# Reading a nanobody interface on superoxide dismutase

Our target is a eukaryotic superoxide dismutase, an enzyme that converts superoxide into oxygen and hydrogen peroxide. The site spans several β-strands and the neighbouring loops, which carry exposed glutamates.

Target sequence: MADGKACVTLIGAEGPMGSVVFTPGESSVKVTGEVTGLTPGKHGFHIHQFGDVSSGCASTGGHYNPAGKTHGAPEDGERHAGDLGNIEANEEGVAKIDIEDSGFKVSEIIGRAVVVHEGEDDLGAGGHELSKSTGNAGGRKCCGIIGLQSA

Starting nanobody: QVQLVESGGGSVQAGGSLRLSCAASGSISGITFMGWYRQAPGKQRELVAAIYLGGGTKYADFVKGRFTISRDNAKNTVYLQMNSLKPEDTAVYYCKALVFNVPPFFGTEAYWGQGTQVTVSS

Folding the sequences together gives this model.
């Protein structure tokens, strides 16, 4: 089945905070969108295994990791498929997203989640006990279920 | 549509205090950021203080602990308490809100108030 676009609306404790669109390309996926309501600076940006928001963002599980690898930067060979690095919020708390990634296909992430974290992802290089699992990015600020995009 | 109305501006002697208010009305459920900006004659508008979702705050360096931004969610109002005012604080003060719109509409939209004059005499 040919891949179509996928999308997600990101919901935080105070309501909707952003949206992301996954557009399939020939050998990669274009990830575009915007998140607002963040503190200025870098925030971890990941695909999580489960599109399960029954307990808020906690029920989304860990990073999407079908190959059983450790956490890394998007450009690393050793990374979770869901390891999309950081997005950066400006002084008004707005992060623009424009990423191209080859670690997954759009069809593989339907029904999973996007999570934006409270803190910065150290990209596996932080020397912390959590660096190789979560990137030590802290709590989950907002999340949403990835679904098929209508027209 | 969000409407922002500033109040509390006026004239004060150096060292004095003012409290600015910005009341938000309309379709306010999508507000994800509120901030105070100021613009002196002949200068660019600059951020003074910001309040983010979750209550975090940030201040411009020139504030140096003199101003405090706060929010009353019940009244949908953001305040700027300005203490130890200096003549260089003289400006029109504007309230800004960012609103996130759920697709298919526009993502983030900015709304500005009309401004309130603050004048600090030496």
């Amino acid at each position: 089945m040919a891949d179509g676009k996928a999308c997600v609306t990101l919901i935080g404790a105070e309501g909707p905070m952003g949206s992301v669109v996954f557009t399939p390309g020939e050998s990669s996926v274009k990830v575009t969108g915007e998140v607002t309501g963040l503190t200025p600076g870098k925030h971890g940006f990941h695909i999580h295994q489960f599109g399960d928001v029954s307990s808020g963002c906690a029920s989304t599980g860990g990073h999407y990791n079908p190959a059983g690898k450790t956490h890394g930067a998007p450009e690393d060979g050793e990374r979770h498929a869901g390891d999309l690095g950081n997005i950066e919020a400006n002084e008004e708390g707005v992060a623009k997203i424009d990423i191209e990634d080859s670690g997954f296909k759009v069809s593989e992430i339907i029904g999973r989640a996007v999570v934006v974290h409270e803190g910065e992802d150290d990209l596996g290089a932080g020397g912390h006990e959590l660096s190789k699992s979560t990137g030590n990015a802290g709590g989950r600020k907002c999340c949403g279920i990835i679904g098929l995009q209508s027209a | 549509q969000v409407q922002l109305v500033e109040s509390g501006g006026g004239s004060v002697q150096a060292g004095g205090s003012l409290r600015l208010s910005c009341a938000a009305s309309g379709s306010i459920s999508g507000i994800t950021f509120m901030g105070w900006y100021r613009q002196a004659p002949g200068k660019q508008r600059e951020l003074v203080a910001a309040i983010y979702l979750g209550g975090g705050t940030k201040y411009a360096d020139f504030v140096k602990g003199r101003f405090t931004i706060s929010r009353d969610n019940a009244k949908n109002t953001v305040y700027l308490q300005m203490n130890s005012l200096k003549p260089e604080d003289t400006a029109v003060y504007y309230c800004k809100a960012l609103v996130f719109n759920v697709p298919p509409f526009f993502g983030t939209e900015a709304y500005w108030g009309q401004g309130t004059q603050v004048t600090v005499s030496s």

Every structure and binding outcome here comes from computation, and none has been measured. Numbering runs sequentially along each chain, without an antibody scheme. Each variant is built on the baseline, the best design so far.

## The strands and the acidic loops

In the binder's CDR3, P103 rests on target S19, and T108 hydrogen-bonds to target E34. Is there any binding penalty from P103E+T108S?

Yes, a penalty is predicted, so we keep the starting design. S108 preserves the bonds to E34, but E103 finds no steady partner. That makes position 103 the likelier culprit, perhaps because it adds negative charge near an acidic surface.

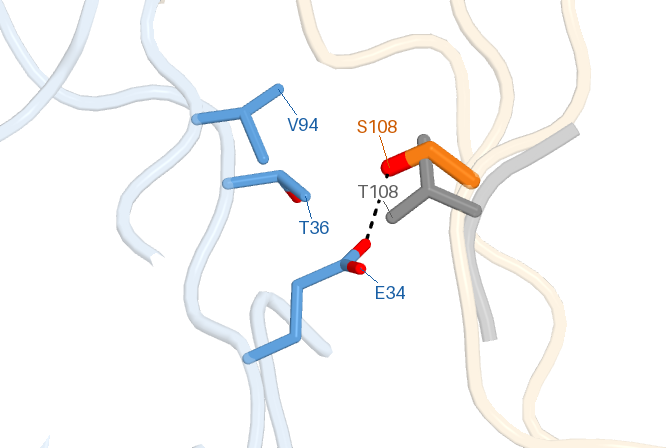
Binder mutation T108S is shown near target E34, T36 and V94, with the old side chain gray, the new one orange and target residues blue. The close-ups each come from a single predicted structure, whose polar contacts are dashed; the text counts only contacts that most of the models share.

Binder Y52, in CDR2, lies against target P40, E92 and G93 and hydrogen-bonds to the E91 backbone. Binder L98, in CDR3, also touches E92. Is Y52R+L98H bad news for binding?

Yes, predicted binding suffers badly, and no reliable pose emerges. Arginine might look attractive beside glutamates, but charge is probably a poor substitute for a fitted ring, and histidine changes the neighbouring packing too.

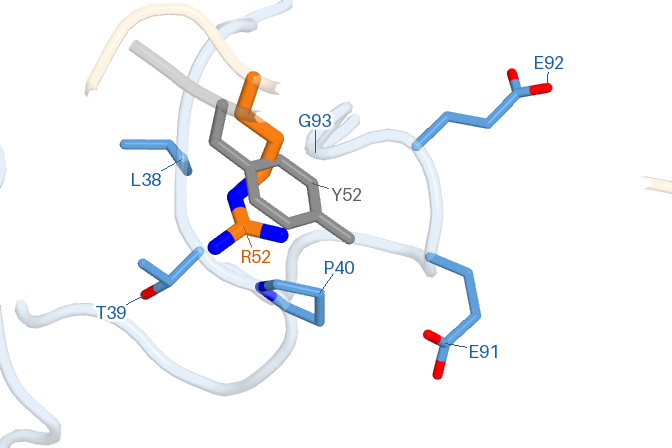
Binder Y52R is drawn with target P40, E91, E92 and G93.

In CDR1, binder T32 touches and hydrogen-bonds to target T36, while binder F33 leans on target E92. Should we expect T32V+F33V to leave binding intact, or change it?

Expect a change, much for the worse, with no trustworthy placement on the target. Valine lacks both threonine's hydroxyl and phenylalanine's reach, and either loss could be responsible.

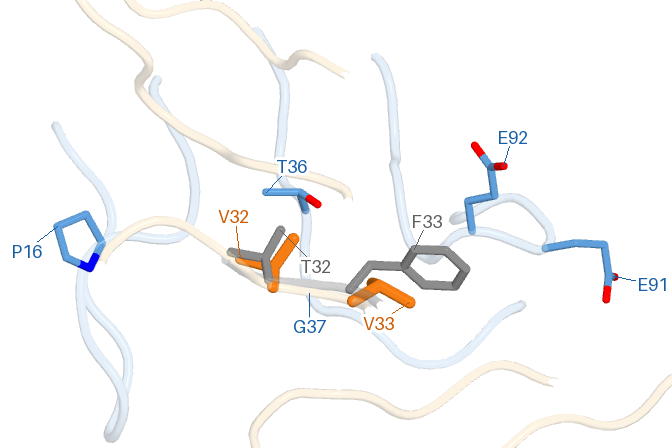
The T32V+F33V variant is laid onto the baseline pose beside target T36, G37 and E92.

Binder F33 touches target E92, and the backbone of G54, in CDR2, hydrogen-bonds to target E14. Is the F33L+G54R variant a better binder than the baseline?

No, it is predicted to be far poorer, and its pose is uncertain. Glycine allows backbone shapes that arginine resists, so the CDR2 turn may be strained just as CDR1 loses a ring.

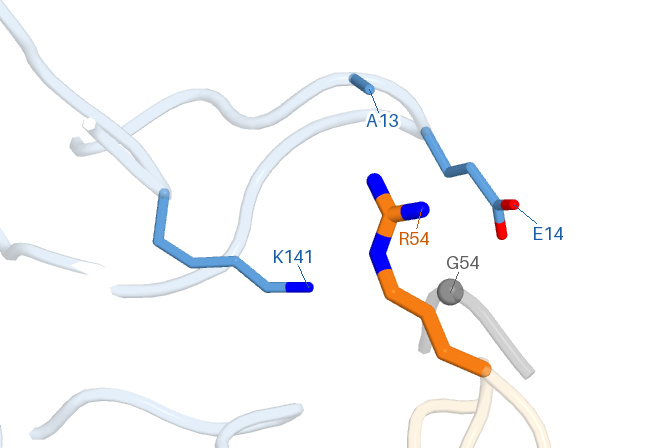
Binder G54R appears with target A13, E14 and K141.

Binder K96, in CDR3, forms a salt bridge with target E92, close to where binder Y52 bonds to the target's E91 backbone. Does Y52F+K96Q carry any penalty?

Yes, a heavy one in the prediction, which settles on no clear pose. The ring survives, but the hydroxyl and the positive charge go, suggesting that this acidic loop needs polar partners as well as packing.

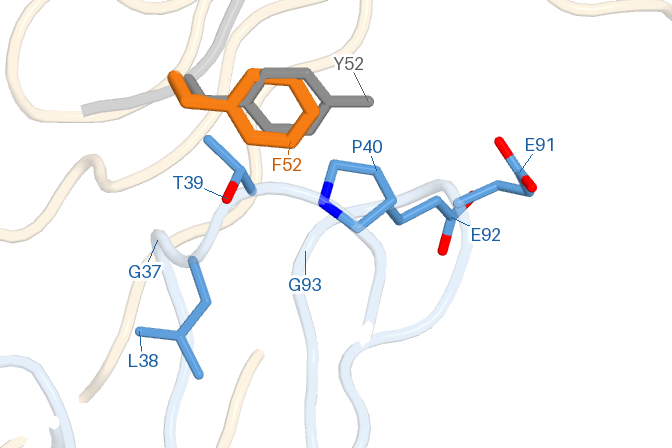
Binder Y52F is shown with target P40, E91, E92 and G93.

While binder K96 pairs with target E92, its CDR3 neighbour F100 covers target P16, M17, G18 and T36. Frankly, is K96M+F100Q bad news?

Yes, computed binding falls sharply, leaving no dependable contacts to inspect. Methionine resembles lysine in length but cannot form a salt bridge, and glutamine probably covers the strand less well than a flat ring.

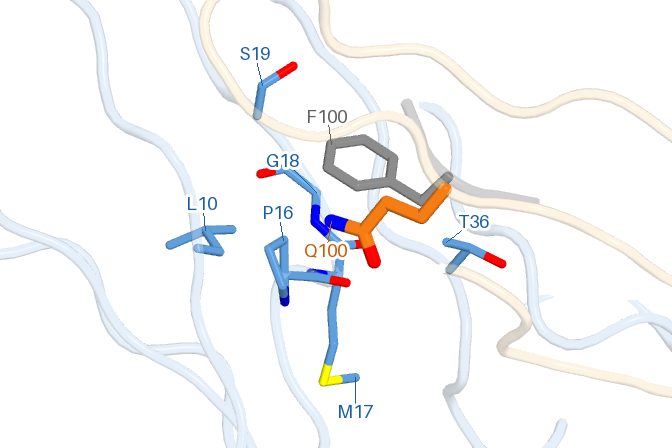
Binder F100Q is shown with the variant laid onto the baseline pose, near target P16, M17, G18 and T36.

Binder K58, in CDR2, makes a salt bridge with target E91, and binder F100 lies across the target's P16 to G18 stretch. Will K58R+F100W leave binding intact, or change it?

It changes predicted binding for the worse. R58 gives up the salt bridge and rests on target P40. W100 reaches farther, adding target T9 and S19, but binder V102 and P103 lose their contacts. The larger ring may gain its surface at its neighbours' expense.

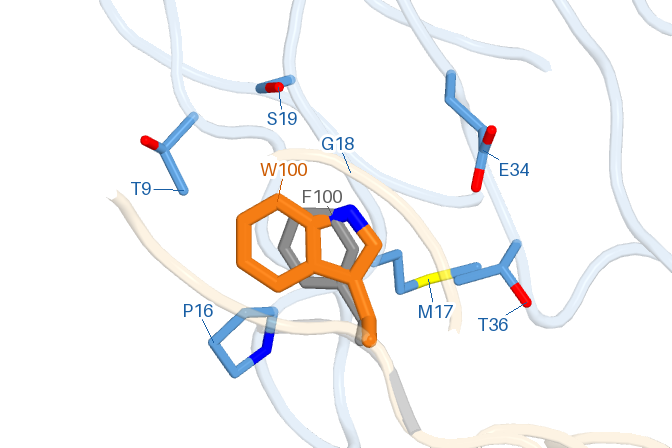
Binder F100W is drawn with target T9, P16, M17, G18, S19 and T36.

## The CDR loops around target E92 and M17

The binder rings F33 and Y52 both press against target E92. Does F33P+Y52M make a better binder than the baseline?

No, a much poorer one is predicted, without a convincing pose. Removing both rings probably dismantles the packing around E92, and proline may also distort the binder's backbone.

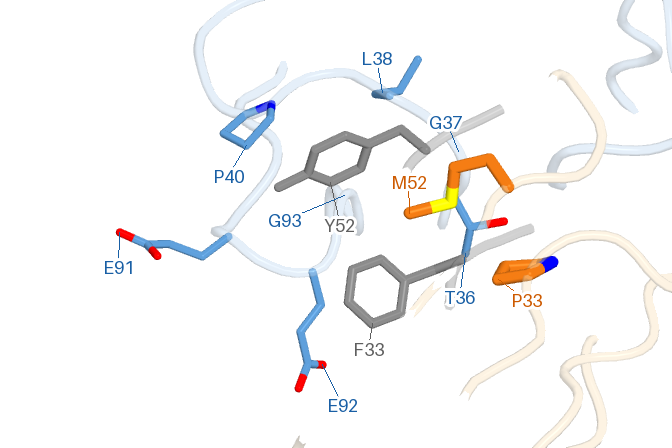
Binder F33P+Y52M appears with target P40, E91, E92 and G93.

Binder L53, in CDR2, touches target E14, M17 and G37, and its backbone bonds to target K141. Binder F100 also contacts M17. Is there a cost to L53K+F100V?

Yes, modelled binding weakens, and the pose is unresolved. Lysine may sit awkwardly near the like charge of K141, while valine probably cannot span the surface that phenylalanine covers.

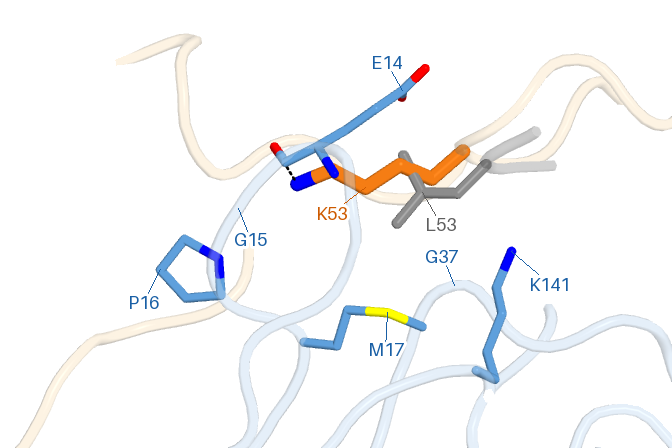
Binder L53K is shown with target E14, M17, G37 and K141.

Binder K96 and L98 both lie against target E92, with the lysine supplying the countercharge. Does K96F+L98F spell trouble?

Yes, serious trouble for predicted binding, and no credible arrangement appears. Bulky, uncharged rings would likely crowd the glutamate while depriving it of its salt bridge.

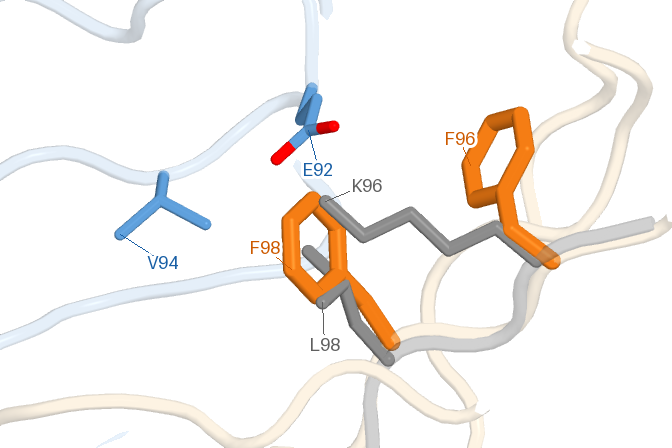
The K96F+L98F variant is laid onto the baseline pose beside target E92 and V94.

Binder F33 meets target E92, and across the site binder P103 meets target S19. Should binding stay intact under F33K+P103R, or change?

Expect it to change, greatly for the worse. The pose is too uncertain to tell us why, though simply adding positive charge seems insufficient for this acidic site. The starting design remains our baseline.

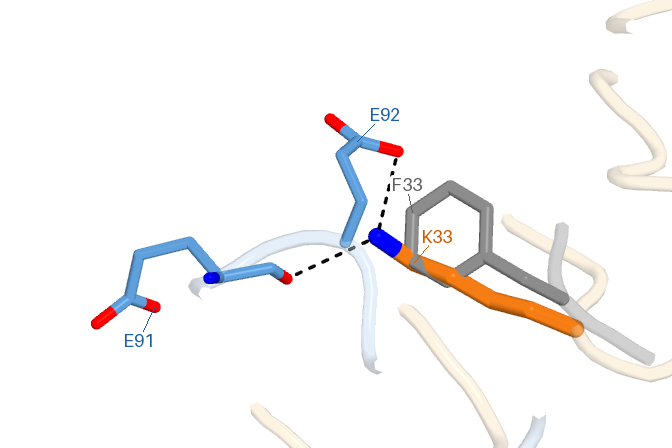
Binder F33K is drawn with target E91 and E92.

Binder L53 sits among target E14, M17 and G37, whereas P104, in CDR3, has no lasting target contact. Is the L53S+P104V variant a better binder than the baseline?

Yes, it is predicted to be far better, and it becomes the baseline. S53 keeps the contacts with M17, G37 and K141 and adds a backbone-to-backbone hydrogen bond with G37. Binder Y52 now also reaches target L38 and T39, and binder framework residue R71 forms a salt bridge with E14. V104 makes no steady contact, and binder P103 leaves target S19.

A smaller side chain at 53 plausibly lets CDR2 settle closer. The mutations arrive together, however, so V104 may contribute by reshaping CDR3.

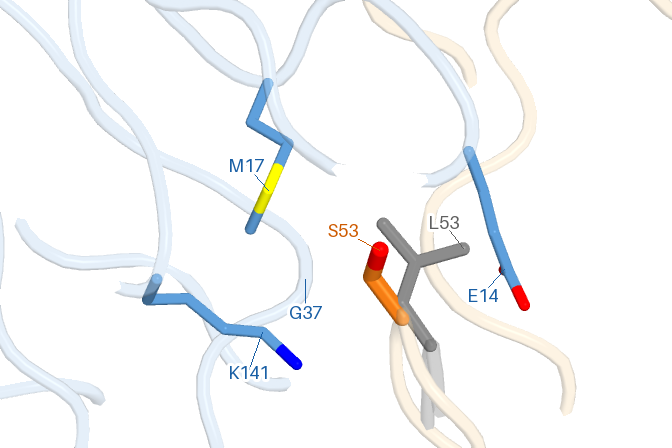
Binder L53S appears with target E14, M17, G37 and K141.

## The CDR3 tip and the CDR2 turn

In this baseline, binder P103 has no steady partner, and binder F106 rests on target V21 and G33. Any binding penalty from P103S+F106N?

None; the prediction shows a bonus, and both mutations are carried forward. S103 still has no steady contact, and N106 only grazes target G33 and E34. The contacts do not explain this gain.

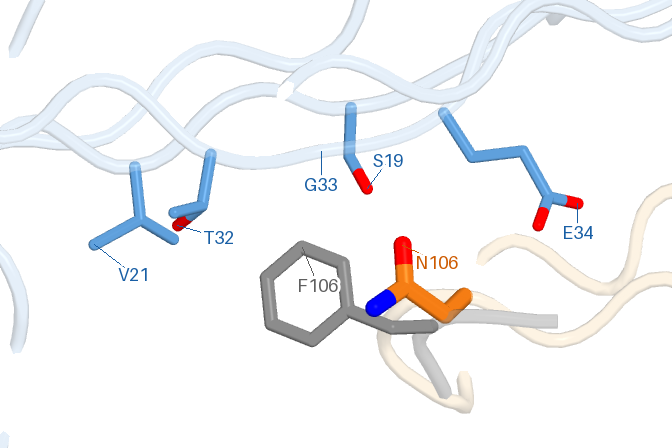
Binder F106N is shown with target S19, V21, G33 and E34.

Binder Y52 now spans target L38, T39, P40, E92 and G93 and bonds to the E91 backbone, while binder N106 just brushes the target. Is Y52T+N106G bad news for binding?

Yes, predicted binding drops steeply, and the baseline stands. T52 scarcely reaches target G37 and L38, and G106 only skims target S19 and E34. Binder S53 also loses its hold on target M17 and G37, suggesting that the tyrosine helps seat the whole turn, although a more flexible CDR3 could share the blame.

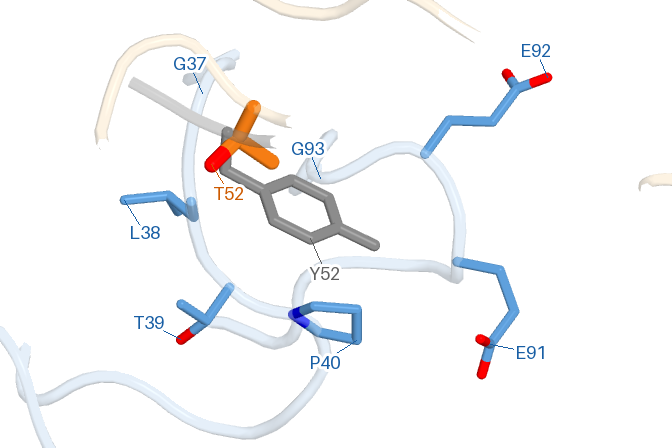
Binder Y52T is drawn with target G37, L38, T39, P40 and E92.

Binder F33 touches target E92, and binder S53 nestles against target M17 and G37. Should we expect F33Y+S53Y to preserve binding, or alter it?

Expect it to alter binding, much for the worse, so neither mutation stays. Y33 still touches E92. Y53 adds contacts with target G12 and E14 and bonds to the target backbone at E14 and G15, but the backbone bond to G37 disappears. Binder G54 also loses E14, and binder K58 loses its packing against target P40. The large ring may be propping CDR2 out of position.

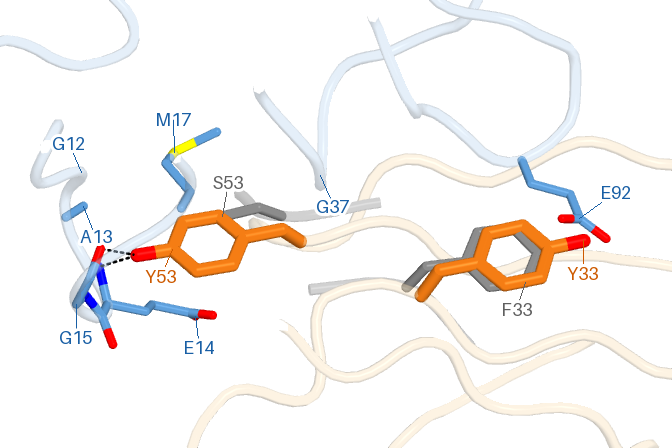
Binder F33Y+S53Y appears with target G12, E14, G15, M17, G37 and E92.

Binder F100 covers target P16, M17 and G18, and binder F105 touches target S19. Does F100Y+F105L give a better binder than the baseline?

No, the two are predicted to be on par, and the baseline is retained. Y100 keeps the packing and adds hydrogen bonds to S19 and the G18 backbone, while L105 has no steady contact. Gain and loss may cancel, or the new bonds may merely replace bonds to water.

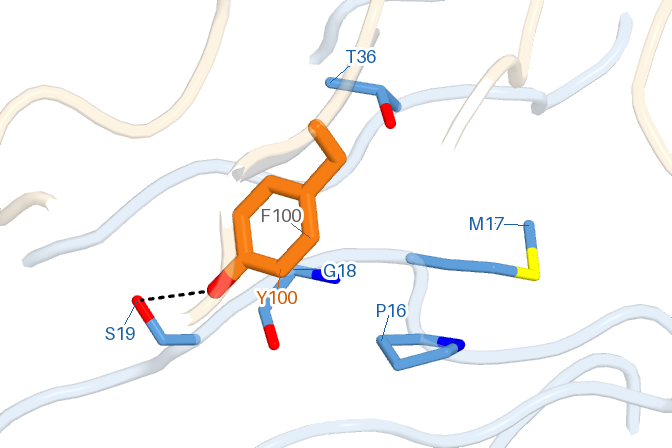
Binder F100Y is shown with target P16, M17, G18 and S19.

## The interface as a whole

The best design carries L53S+P103S+P104V+F106N. It is predicted to bind far better than the starting nanobody, and its interface is modelled with confidence.

Final nanobody: QVQLVESGGGSVQAGGSLRLSCAASGSISGITFMGWYRQAPGKQRELVAAIYSGGGTKYADFVKGRFTISRDNAKNTVYLQMNSLKPEDTAVYYCKALVFNVSVFNGTEAYWGQGTQVTVSS

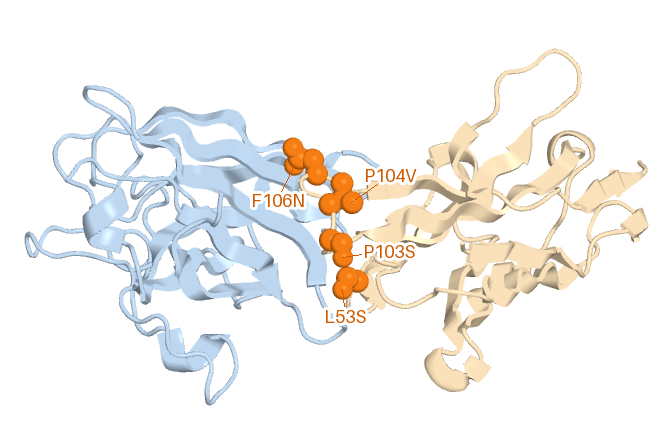
The final complex is shown with the target pale blue, the binder pale orange and the side chains that differ from the start as orange spheres.

So what does this target want? Around target E92, the predictions favor binder F33 and L98 for packing, framework Y37 for a hydrogen bond and K96 for a salt bridge. Binder Y52 links that loop to the target's L38 to P40 stretch. Every variant that alters binder position 33, 52, 96 or 98 has much weaker predicted binding, although paired mutations prevent us from assigning individual blame.

Near target M17 and G37, the predictions favor a small residue such as serine at binder position 53, with binder G54 and R71 engaging target E14. Along the strands, the favored designs keep hydroxyl side chains at binder positions 32 and 108, facing target T36 and E34, and phenylalanine or tyrosine at binder position 100, with V102 beside it on target P16. The CDR3 tip, from 103 to 106, appears more open to change.

The predictions argue against stripping the rings or the countercharge from around target E92, adding positive charge just because the site is acidic, and enlarging a side chain so much that its neighbours lose their contacts.